# Mutating an antibody Fv against a bacterial zinc-binding protein

An arginine projects from a loop of the target, a bacterial zinc-binding protein, into a cluster of glutamates on the starting antibody's heavy chain. All structures and binding changes here are computed, with nothing measured at the bench.

Target sequence: MESSCTSGSKVLLYSCSGAANTGYLADQIARKLFADGVGKMTCLAAVGAGNSGYIEAARTADLAVVIDGCPVSCGEQIMDKLGIRHVHVSTTDFGIEKSKTAITAEVIDNVTEKVRTLICEKLKPVE

Starting Fv: VH: EVQLVESGGGLVQPGGSLRLSCAASGFTVYRYAIHWVRQAPGKGLEWLGEILLNLDELDYADSVKGRFTISADTSKNTAYLQMNSLRAEDTAVYYCARERGRFKGRDLLYWGQGTLVTVSS VL: DIQMTQSPSSLSASVGDRVTITCRASQDIYSSLAWYQQKPGKAPKLLIYSASSLQSGVPSRFSGSGSGTDFTLTISSLQPEDFATYYCQQGYSKKSTFGQGTKVEIK

Co-folded model of the target and the binder:
């Protein structure tokens, strides 16, 4: 599956994940979007650490997409603190319950498709 | 061609209210951030706030927070600055401006002509 | 909030002079700085974005440099149309701020 809506656009993907099922899903969504050619997965930790090259990449991308694995939303907080514009996604917004929902290939595919649709909407051409 | 046209300025008494409009053409207000910037007579530029509907951003300068409200109407392709509890120090030319690019930083390439607001008894 | 301090507040110069205006941020803003020119009765005009990138249509005698907290606008050979007020602006934070302005006057 290949997304044509991001062709010619520089989309950067950031995941903030952990050991919980919701964090695993955040990581898997970002990796699948990267594998599908929607964007390039890159280092959220480097942005949070203040690495100037990574901050500038985030600021100059056509879209930065932050996928947080929990309601603490550390990825969003990093970007907000640095004033970096981004699309924010929390895996818990898709009905995934921490420590309960099994993260199957079907769940990953379904949530990834929803995130892909959101990305395409944000990148629609300006008229 | 990208254009911004401010309107709604005029004379208002202290404590009064006024709504400024920023009519946009050549782009949609949904997808680009619109900023409000004012300049009191003989003074420098003062950033007031911004709205970016696409990313649900709405930010205000501390000097006007609580008194001014920024909004936008996509059906009219127009941004608004609602100014309440006006004071003499709010007397200024009010500009709306659009960022140079979509998601490319907060530098302001396109400016309206400005509209004068005078707050006086 | 990030404070932007311009120096000098005003200067007098002759046509042909090299003019340098500085802008200092109260914290690291990386390269998120823009420069504007404003003439009386007109809206500001973007000259430089991202600290050193020249906006399309702006003469090459204008240049910007710096990163972090210290930034410079240079006019290599001042022309009659360059007599104006210049402002820097940080776009690093969600609450953007302008410097207080530098008026460039004919000597």
């Amino acid at each position: 599956m290949e997304s044509s809506c991001t062709s010619g656009s520089k989309v950067l993907l950031y995941s903030c994940s952990g050991a919980a099922n919701t964090g695993y899903l955040a990581d898997q969504i970002a990796r699948k979007l990267f594998a599908d050619g929607v964007g390039k997965m890159t280092c959220l930790a480097a942005v949070g650490a203040g690495n100037s090259g990574y901050i500038e990449a985030a600021r100059t991308a056509d879209l930065a997409v932050v996928i947080d694995g929990c309601p603490v939303s550390c990825g969003e907080q990093i970007m907000d603190k640095l004033g970096i514009r981004h699309v924010h996604v929390s895996t818990t917004d898709f009905g995934i319950e921490k420590s309960k929902t099994a993260i199957t290939a079907e769940v990953i595919d379904n949530v990834t498709e929803k995130v892909r649709t959101l990305i395409c909407e944000k990148l629609k051409p300006v008229e | 061609e990208v254009q911004l046209v401010e309107s709604g300025g005029g004379l208002v008494q202290p404590g009064g209210s006024l709504r400024l409009s920023c009519a946009a053409s050549g782009f949609t207000v949904y997808r680009y951030a619109i900023h409000w910037v004012r300049q009191a007579p003989g003074k420098g530029l003062e950033w007031l706030g911004e709205i970016l509907l696409n990313l649900d951003e709405l930010d205000y300068a501390d000097s006007v927070k609580g008194r001014f409200t920024i909004s936008a109407d996509t059906s009219k392709n127009t941004a608004y600055l609602q100014m309440n509890s006006l004071r003499a120090e709010d007397t200024a030319v009010y500009y709306c401006a659009r960022e140079r690019g979509r998601f490319k930083g907060r530098d302001l390439l396109y400016w309206g002509q400005g509209t004068l607001v005078t707050v006086s008894s | 909030d990030i404070q932007m301090t311009q120096s000098p507040s005003s200067l007098s110069a002759s046509v042909g002079d090299r003019v340098t205006i500085t802008c200092r941020a109260s914290q690291d803003i990386y390269s998120s700085l823009a420069w504007y020119q404003q003439k009386p009765g007109k809206a500001p005009k973007l000259l430089i974005y991202s600290a050193s990138s020249l906006q399309s249509g702006v003469p090459s005698r204008f240049s910007g440099s710096g990163s972090g907290t210290d930034f410079t606008l240079t006019i290599s050979s001042l022309q009659p149309e360059d007599f104006a007020t210049y402002y820097c602006q940080q776009g690093y934070s969600k609450k953007s701020t302008f410097g207080q302005g530098t008026k460039v006057e004919i000597k």

Numbering runs sequentially along each chain. Binder residues are marked heavy or light, and unmarked ones, like that arginine, R85, are the target's. Each trial mutates the reference, the best design so far.

## Trial 1: heavy T28Y+Y30Q

In CDR-H1, heavy T28 grazes V126 and E127, and heavy Y30 grazes E121 and K122. The variant is predicted to lose much of its affinity. It has no reliable placement on the target, which such light contacts do not explain.

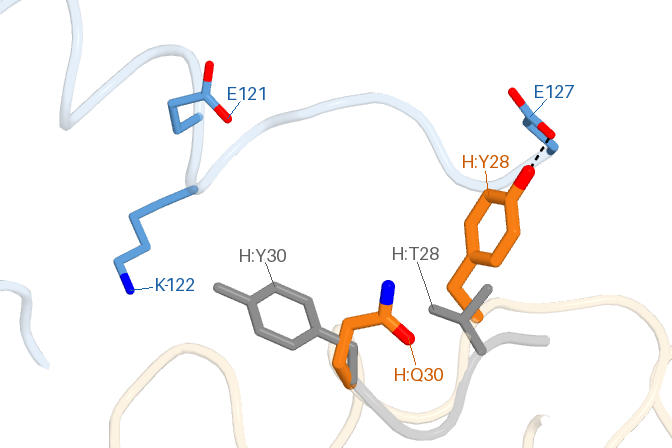
Heavy T28Y+Y30Q near E121, K122 and E127, with old side chains gray, new ones orange and target residues blue. In every panel, a dashed line is a polar contact in that particular model; the text counts only contacts that most of the models share.

## Trial 2: heavy L55K + light Y30D

Heavy L55 in CDR-H2 rests against R85 and H86, and light Y30 in CDR-L1 covers I55. According to the prediction, this variant binds far worse. No dependable pose emerges, perhaps because both packing groups become charged, with the lysine next to R85.

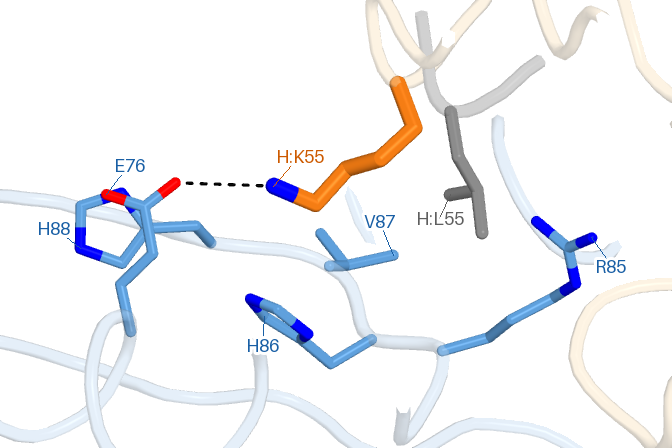
Heavy L55K near R85, H86 and V87.

## Trial 3: heavy Y30E+R106E

Heavy Y30 is peripheral, while heavy R106 in CDR-H3 hydrogen-bonds to the G83 backbone and lies against R85, despite the positive charges there and on R59. With these glutamates present, the modelled hold loosens. Neither finds a steady partner, and heavy R31 leaves K124. Complementary charge apparently cannot replace the arginine's contacts.

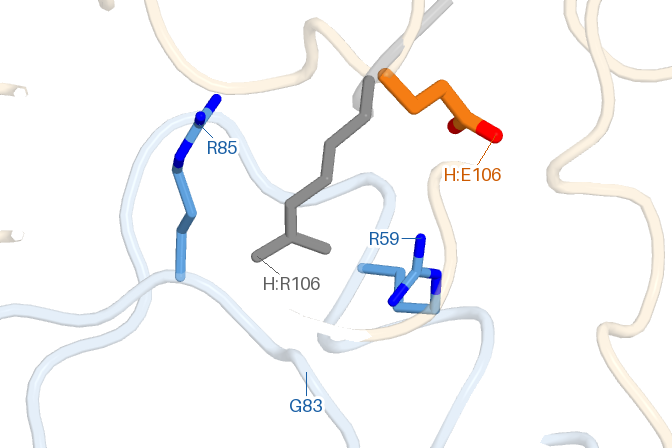
Heavy R106E near R59, G83 and R85.

## Trial 4: heavy E99Y+R106N

Both CDR-H3 residues meet R85, heavy E99 through a salt bridge and heavy R106 through packing. Make these mutations and predicted binding drops sharply. The pose becomes uncertain, plausibly because R85 loses both partners together.

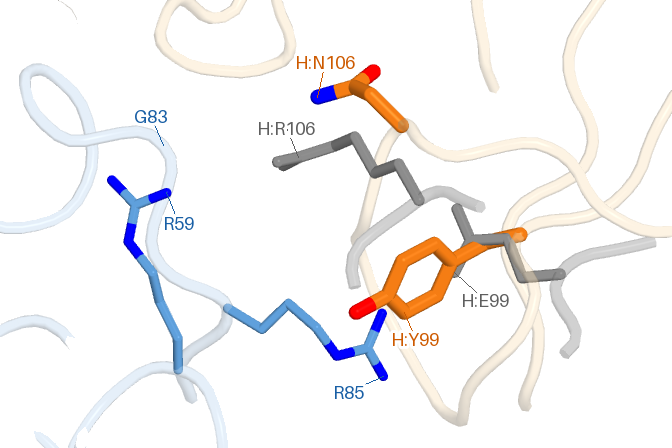
Heavy E99Y+R106N near R59, G83 and R85.

## Trial 5: heavy R31Y+A33Q

In CDR-H1, heavy R31 hydrogen-bonds to the E121 and K122 backbones and leans on K124, while heavy A33 skims R85. Computationally, the variant compares very unfavorably with the reference. Glutamine might crowd the space around R85, but without a trustworthy pose neither mutation can be singled out.

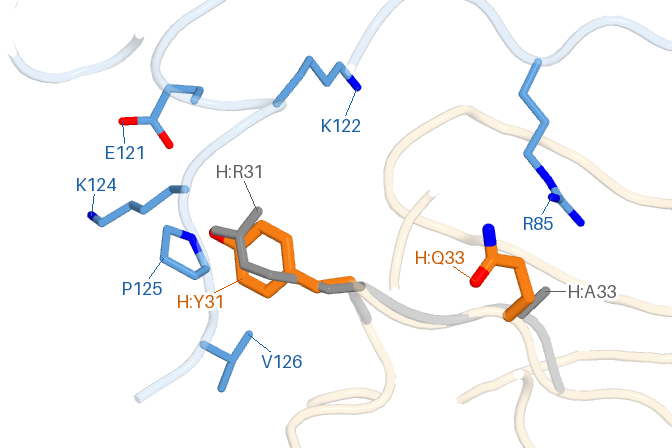
Heavy R31Y+A33Q near R85, E121, K122 and K124.

## Trial 6: heavy E57A+G105Q

Heavy E57 in CDR-H2 packs and salt-bridges with R85, which heavy G105 in CDR-H3 only brushes. For this pair, predicted binding is about the same, and the reference stays. The alanine makes no steady contact, the glutamine grazes E56 and R59, and the heavy K104 backbone gains a hydrogen bond to R85. The lost bridge seems dispensable or compensated.

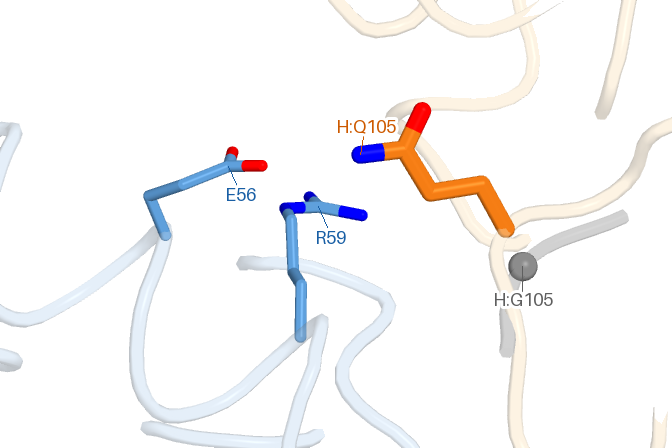
Heavy G105Q near E56 and R59.

## Trial 7: heavy N54L+R106Y

The backbone of heavy N54 in CDR-H2 hydrogen-bonds to K122, and heavy R106 engages G83 and R85. The variant is expected to suffer a large loss of affinity. It settles into no clear pose, and one possible cause is that tyrosine cannot reproduce arginine's bond to G83.

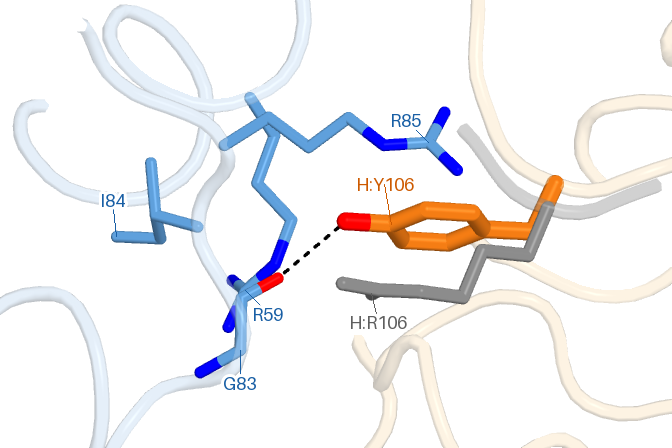
Heavy R106Y near R59, G83 and R85.

## Trial 8: heavy R31S+Y32D

Heavy R31 touches E121, K122 and K124, and heavy Y32 lies against V126. The prediction has this variant binding far worse. Its placement is unresolved, and I suspect the shorter side chains leave the target's C-terminal stretch poorly covered.

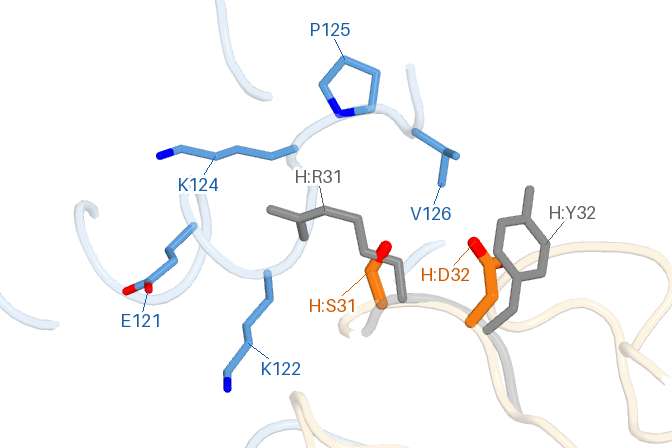
Heavy R31S+Y32D near E121, K122, K124 and V126.

## Trial 9: heavy F27Y+N54H

Heavy F27 in CDR-H1 just reaches V126 and E127, and heavy N54 bonds to K122. With both mutations, the computed hold weakens greatly, leaving no reliable pose. Both bulkier replacements of heavy N54 have now fared badly, suggesting limited room, though neither comes alone.

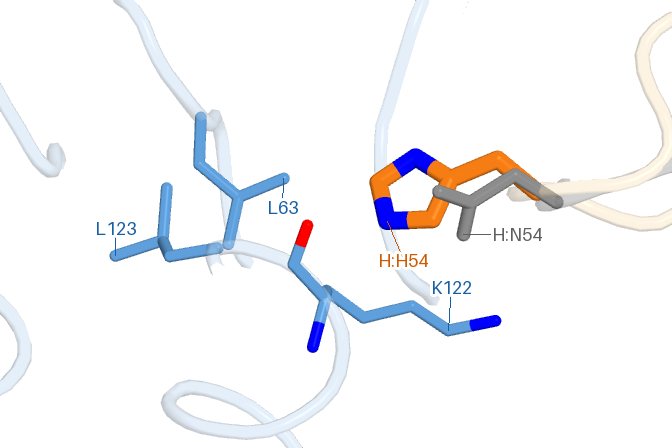
Heavy N54H near L63, K122 and L123.

## Trial 10: heavy L52Y + light Y92S

Heavy L52 in CDR-H2 flanks R85, and light Y92 in CDR-L3 lies across R59 and L82. Make these mutations and predicted binding goes up, giving a new reference.

Heavy Y52 still packs against R85, while light S92 hydrogen-bonds to R59 and pairs backbone to backbone with G83. Heavy R106 is no longer close to R59, although heavy K104 loses its bond to T60. An aromatic face may suit the guanidinium, and serine may let the light loop approach more closely.

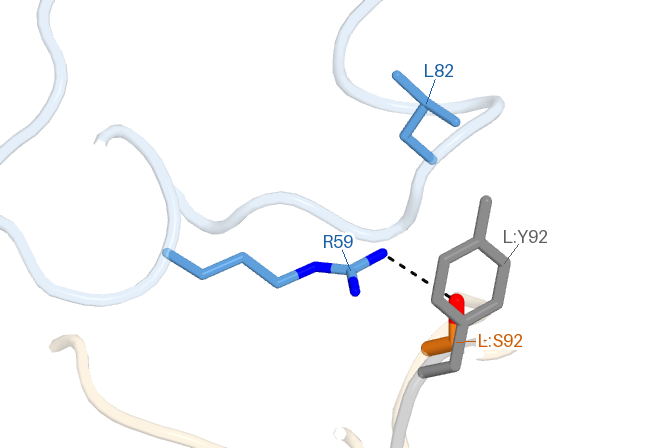
Light Y92S near R59 and L82.

## Trial 11: heavy R31Y+F103N

Heavy R31 now salt-bridges E121 but sits near the positive K124, and heavy F103 in CDR-H3 contacts D62 and L63. Computationally, the variant binds better and becomes the reference.

Heavy Y31 packs against K124 and V126 and hydrogen-bonds to the K124 backbone. Heavy N103, heavy R102 and heavy K104 gain bonds to the backbones of D62, K122 and T60, respectively. Less repulsion and more backbone recognition probably help. Heavy R31Y also appears in trial 5, so that loss likely reflects heavy A33Q or the earlier background.

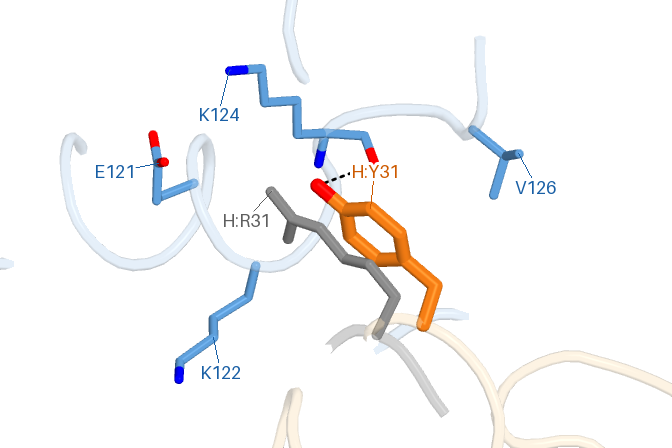
Heavy R31Y near E121, K122, K124 and V126.

## Trial 12: heavy E99D + light S92K

Heavy E99 salt-bridges R85, and light S92 hydrogen-bonds to R59. For this pair, the prediction is looser binding. The aspartate keeps the bridge, while the lysine packs against R59 and L82 without serine's side-chain hydrogen bond. Positive charge beside R59, which heavy R106 again approaches, is the likelier problem.

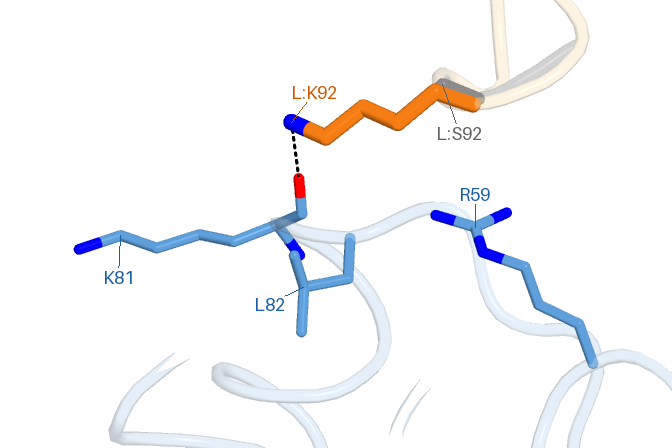
Light S92K near R59, K81 and L82.

## Trial 13: heavy Y31W + light Y30I

Heavy Y31 engages K124 and V126, and light Y30 covers S52, I55 and L82. The variant is predicted to roughly match the reference's affinity and is not carried forward. Tryptophan spreads along K122 through P125 but loses the hydrogen bond, and isoleucine trades L82 for E56. These exchanges may simply balance.

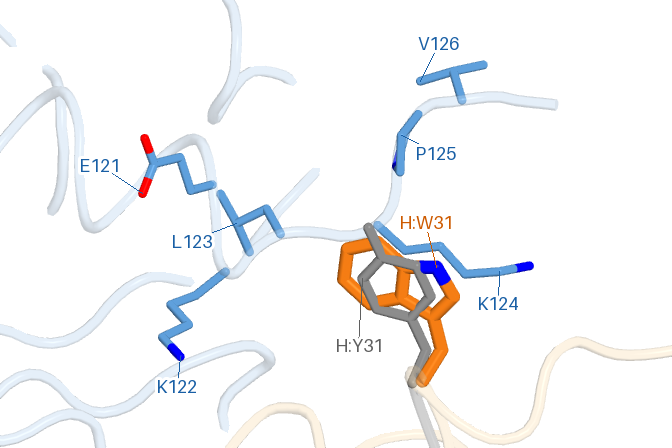
Heavy Y31W near E121 through V126.

## Trial 14: heavy E99D+G101D

Heavy E99 pairs with R85, whereas heavy G101, also in CDR-H3, has no steady target contact. According to the prediction, this variant binds better, and it becomes the reference.

Heavy D99 keeps the bridge, and heavy D101 still has no steady partner. Heavy N54 gains packing with K122, and heavy K104 with T60 and D62, while some hydrogen bonds to the target backbone disappear. The mutated residues' contacts do not explain the gain, which may come from loop shape or overall charge.

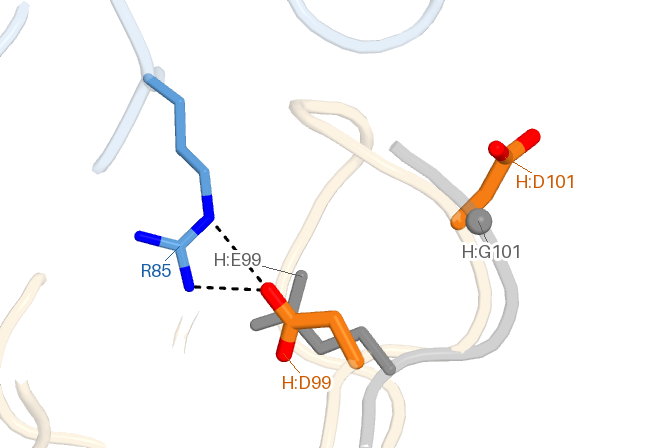
Heavy E99D+G101D with R85.

## Trial 15: heavy D99W+K104E

Heavy D99 salt-bridges R85, and heavy K104 salt-bridges D62. Make these mutations and computed binding falls steeply. Tryptophan only packs against R85, while the glutamate lands on R59, near the negative E56. Heavy R102 takes over D62, but apparently cannot make up for the lost charge pairs.

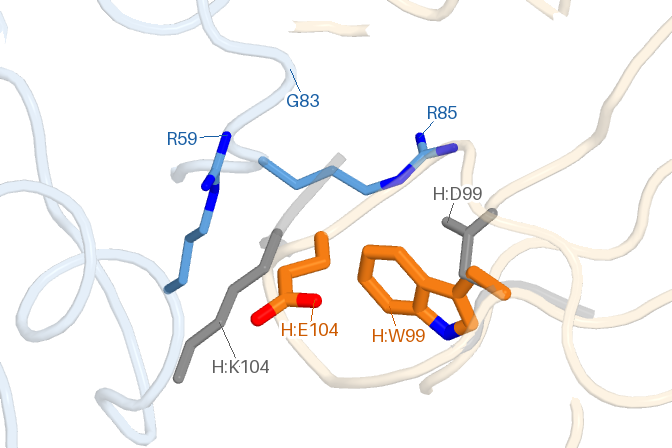
Heavy D99W+K104E near R59, G83 and R85, with the old binder laid onto the new pose.

## Trial 16: heavy T28W+K104Y

Heavy T28 now rests on V126, and heavy K104 runs past T60 to pair with D62. Computationally, the variant binds far less favorably. Tryptophan retains V126, but tyrosine lies on R59 and T60, and the CDR-H3 hydrogen bonds to L123 and R85 vanish. Losing the D62 bridge may unsettle the loop.

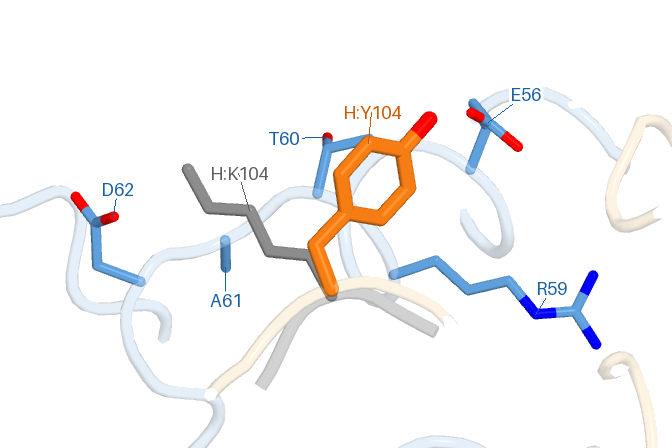
Heavy K104Y near R59, T60 and D62.

## Trial 17: heavy N54D+K104R

Heavy N54 donates a hydrogen bond to the K122 backbone, and heavy K104 contacts T60 and D62. For this pair, predicted binding is far looser. The aspartate salt-bridges K122 and the arginine keeps D62, yet heavy Y31 stops packing against K124, heavy L55 leaves H86, and heavy R102 loses its bond to L123. Aspartate cannot donate the amide's hydrogen bond, and arginine's bulk may displace its neighbors.

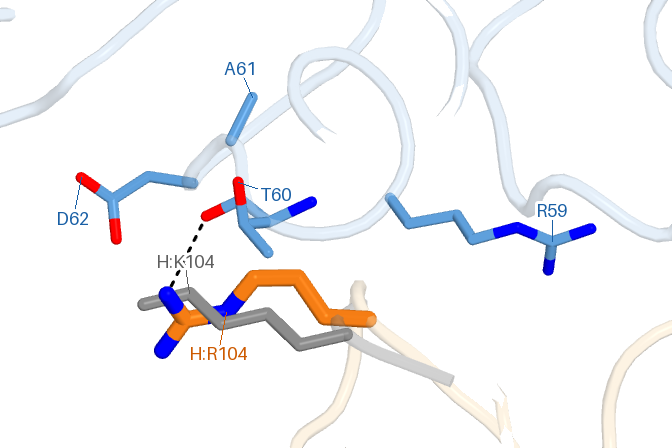
Heavy K104R near T60, A61 and D62.

## The resulting design

The best design comes from trial 14 and is predicted to bind far better than the start, with a confidently modelled interface. It carries heavy R31Y+L52Y+E99D+G101D+F103N and light Y92S.

Final Fv: VH: EVQLVESGGGLVQPGGSLRLSCAASGFTVYYYAIHWVRQAPGKGLEWLGEIYLNLDELDYADSVKGRFTISADTSKNTAYLQMNSLRAEDTAVYYCARDRDRNKGRDLLYWGQGTLVTVSS VL: DIQMTQSPSSLSASVGDRVTITCRASQDIYSSLAWYQQKPGKAPKLLIYSASSLQSGVPSRFSGSGSGTDFTLTISSLQPEDFATYYCQQGSSKKSTFGQGTKVEIK

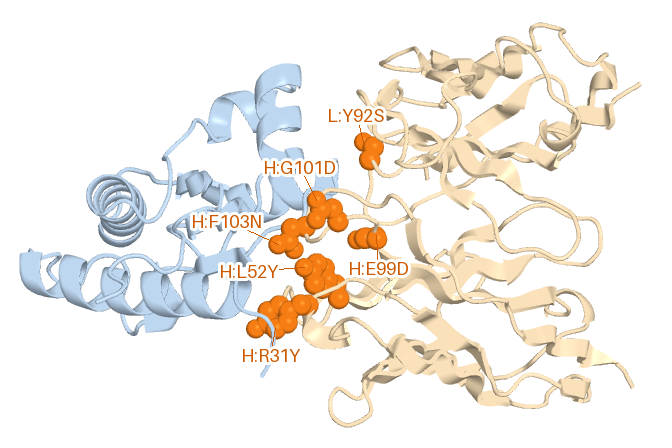
The final complex, with the target pale blue, the binder pale orange and side chains that differ from the start as orange spheres.

## What this target wants

The predictions favor an acidic pocket for R85, built from heavy E50, heavy E57 and heavy D99 and lined by heavy Y52 and heavy L55. Of these, heavy E57 appears negotiable. Around the pocket, they favor lysines at heavy 104 and light 94 for D62 and D80, an aromatic at heavy 31 for the C-terminal stretch, a hydrophobic group at light 30 for I55, and a small polar residue at light 92 for R59. Heavy N54, heavy N103 and heavy R106 supply hydrogen bonds to the target backbone.

The predictions disfavor removing the acid at heavy 99, adding positive charge beside R59 or R85, and replacing heavy N54, heavy K104 or heavy R106, even where the new charge looks complementary. Since every trial pairs its mutations, these single-position preferences remain inferences.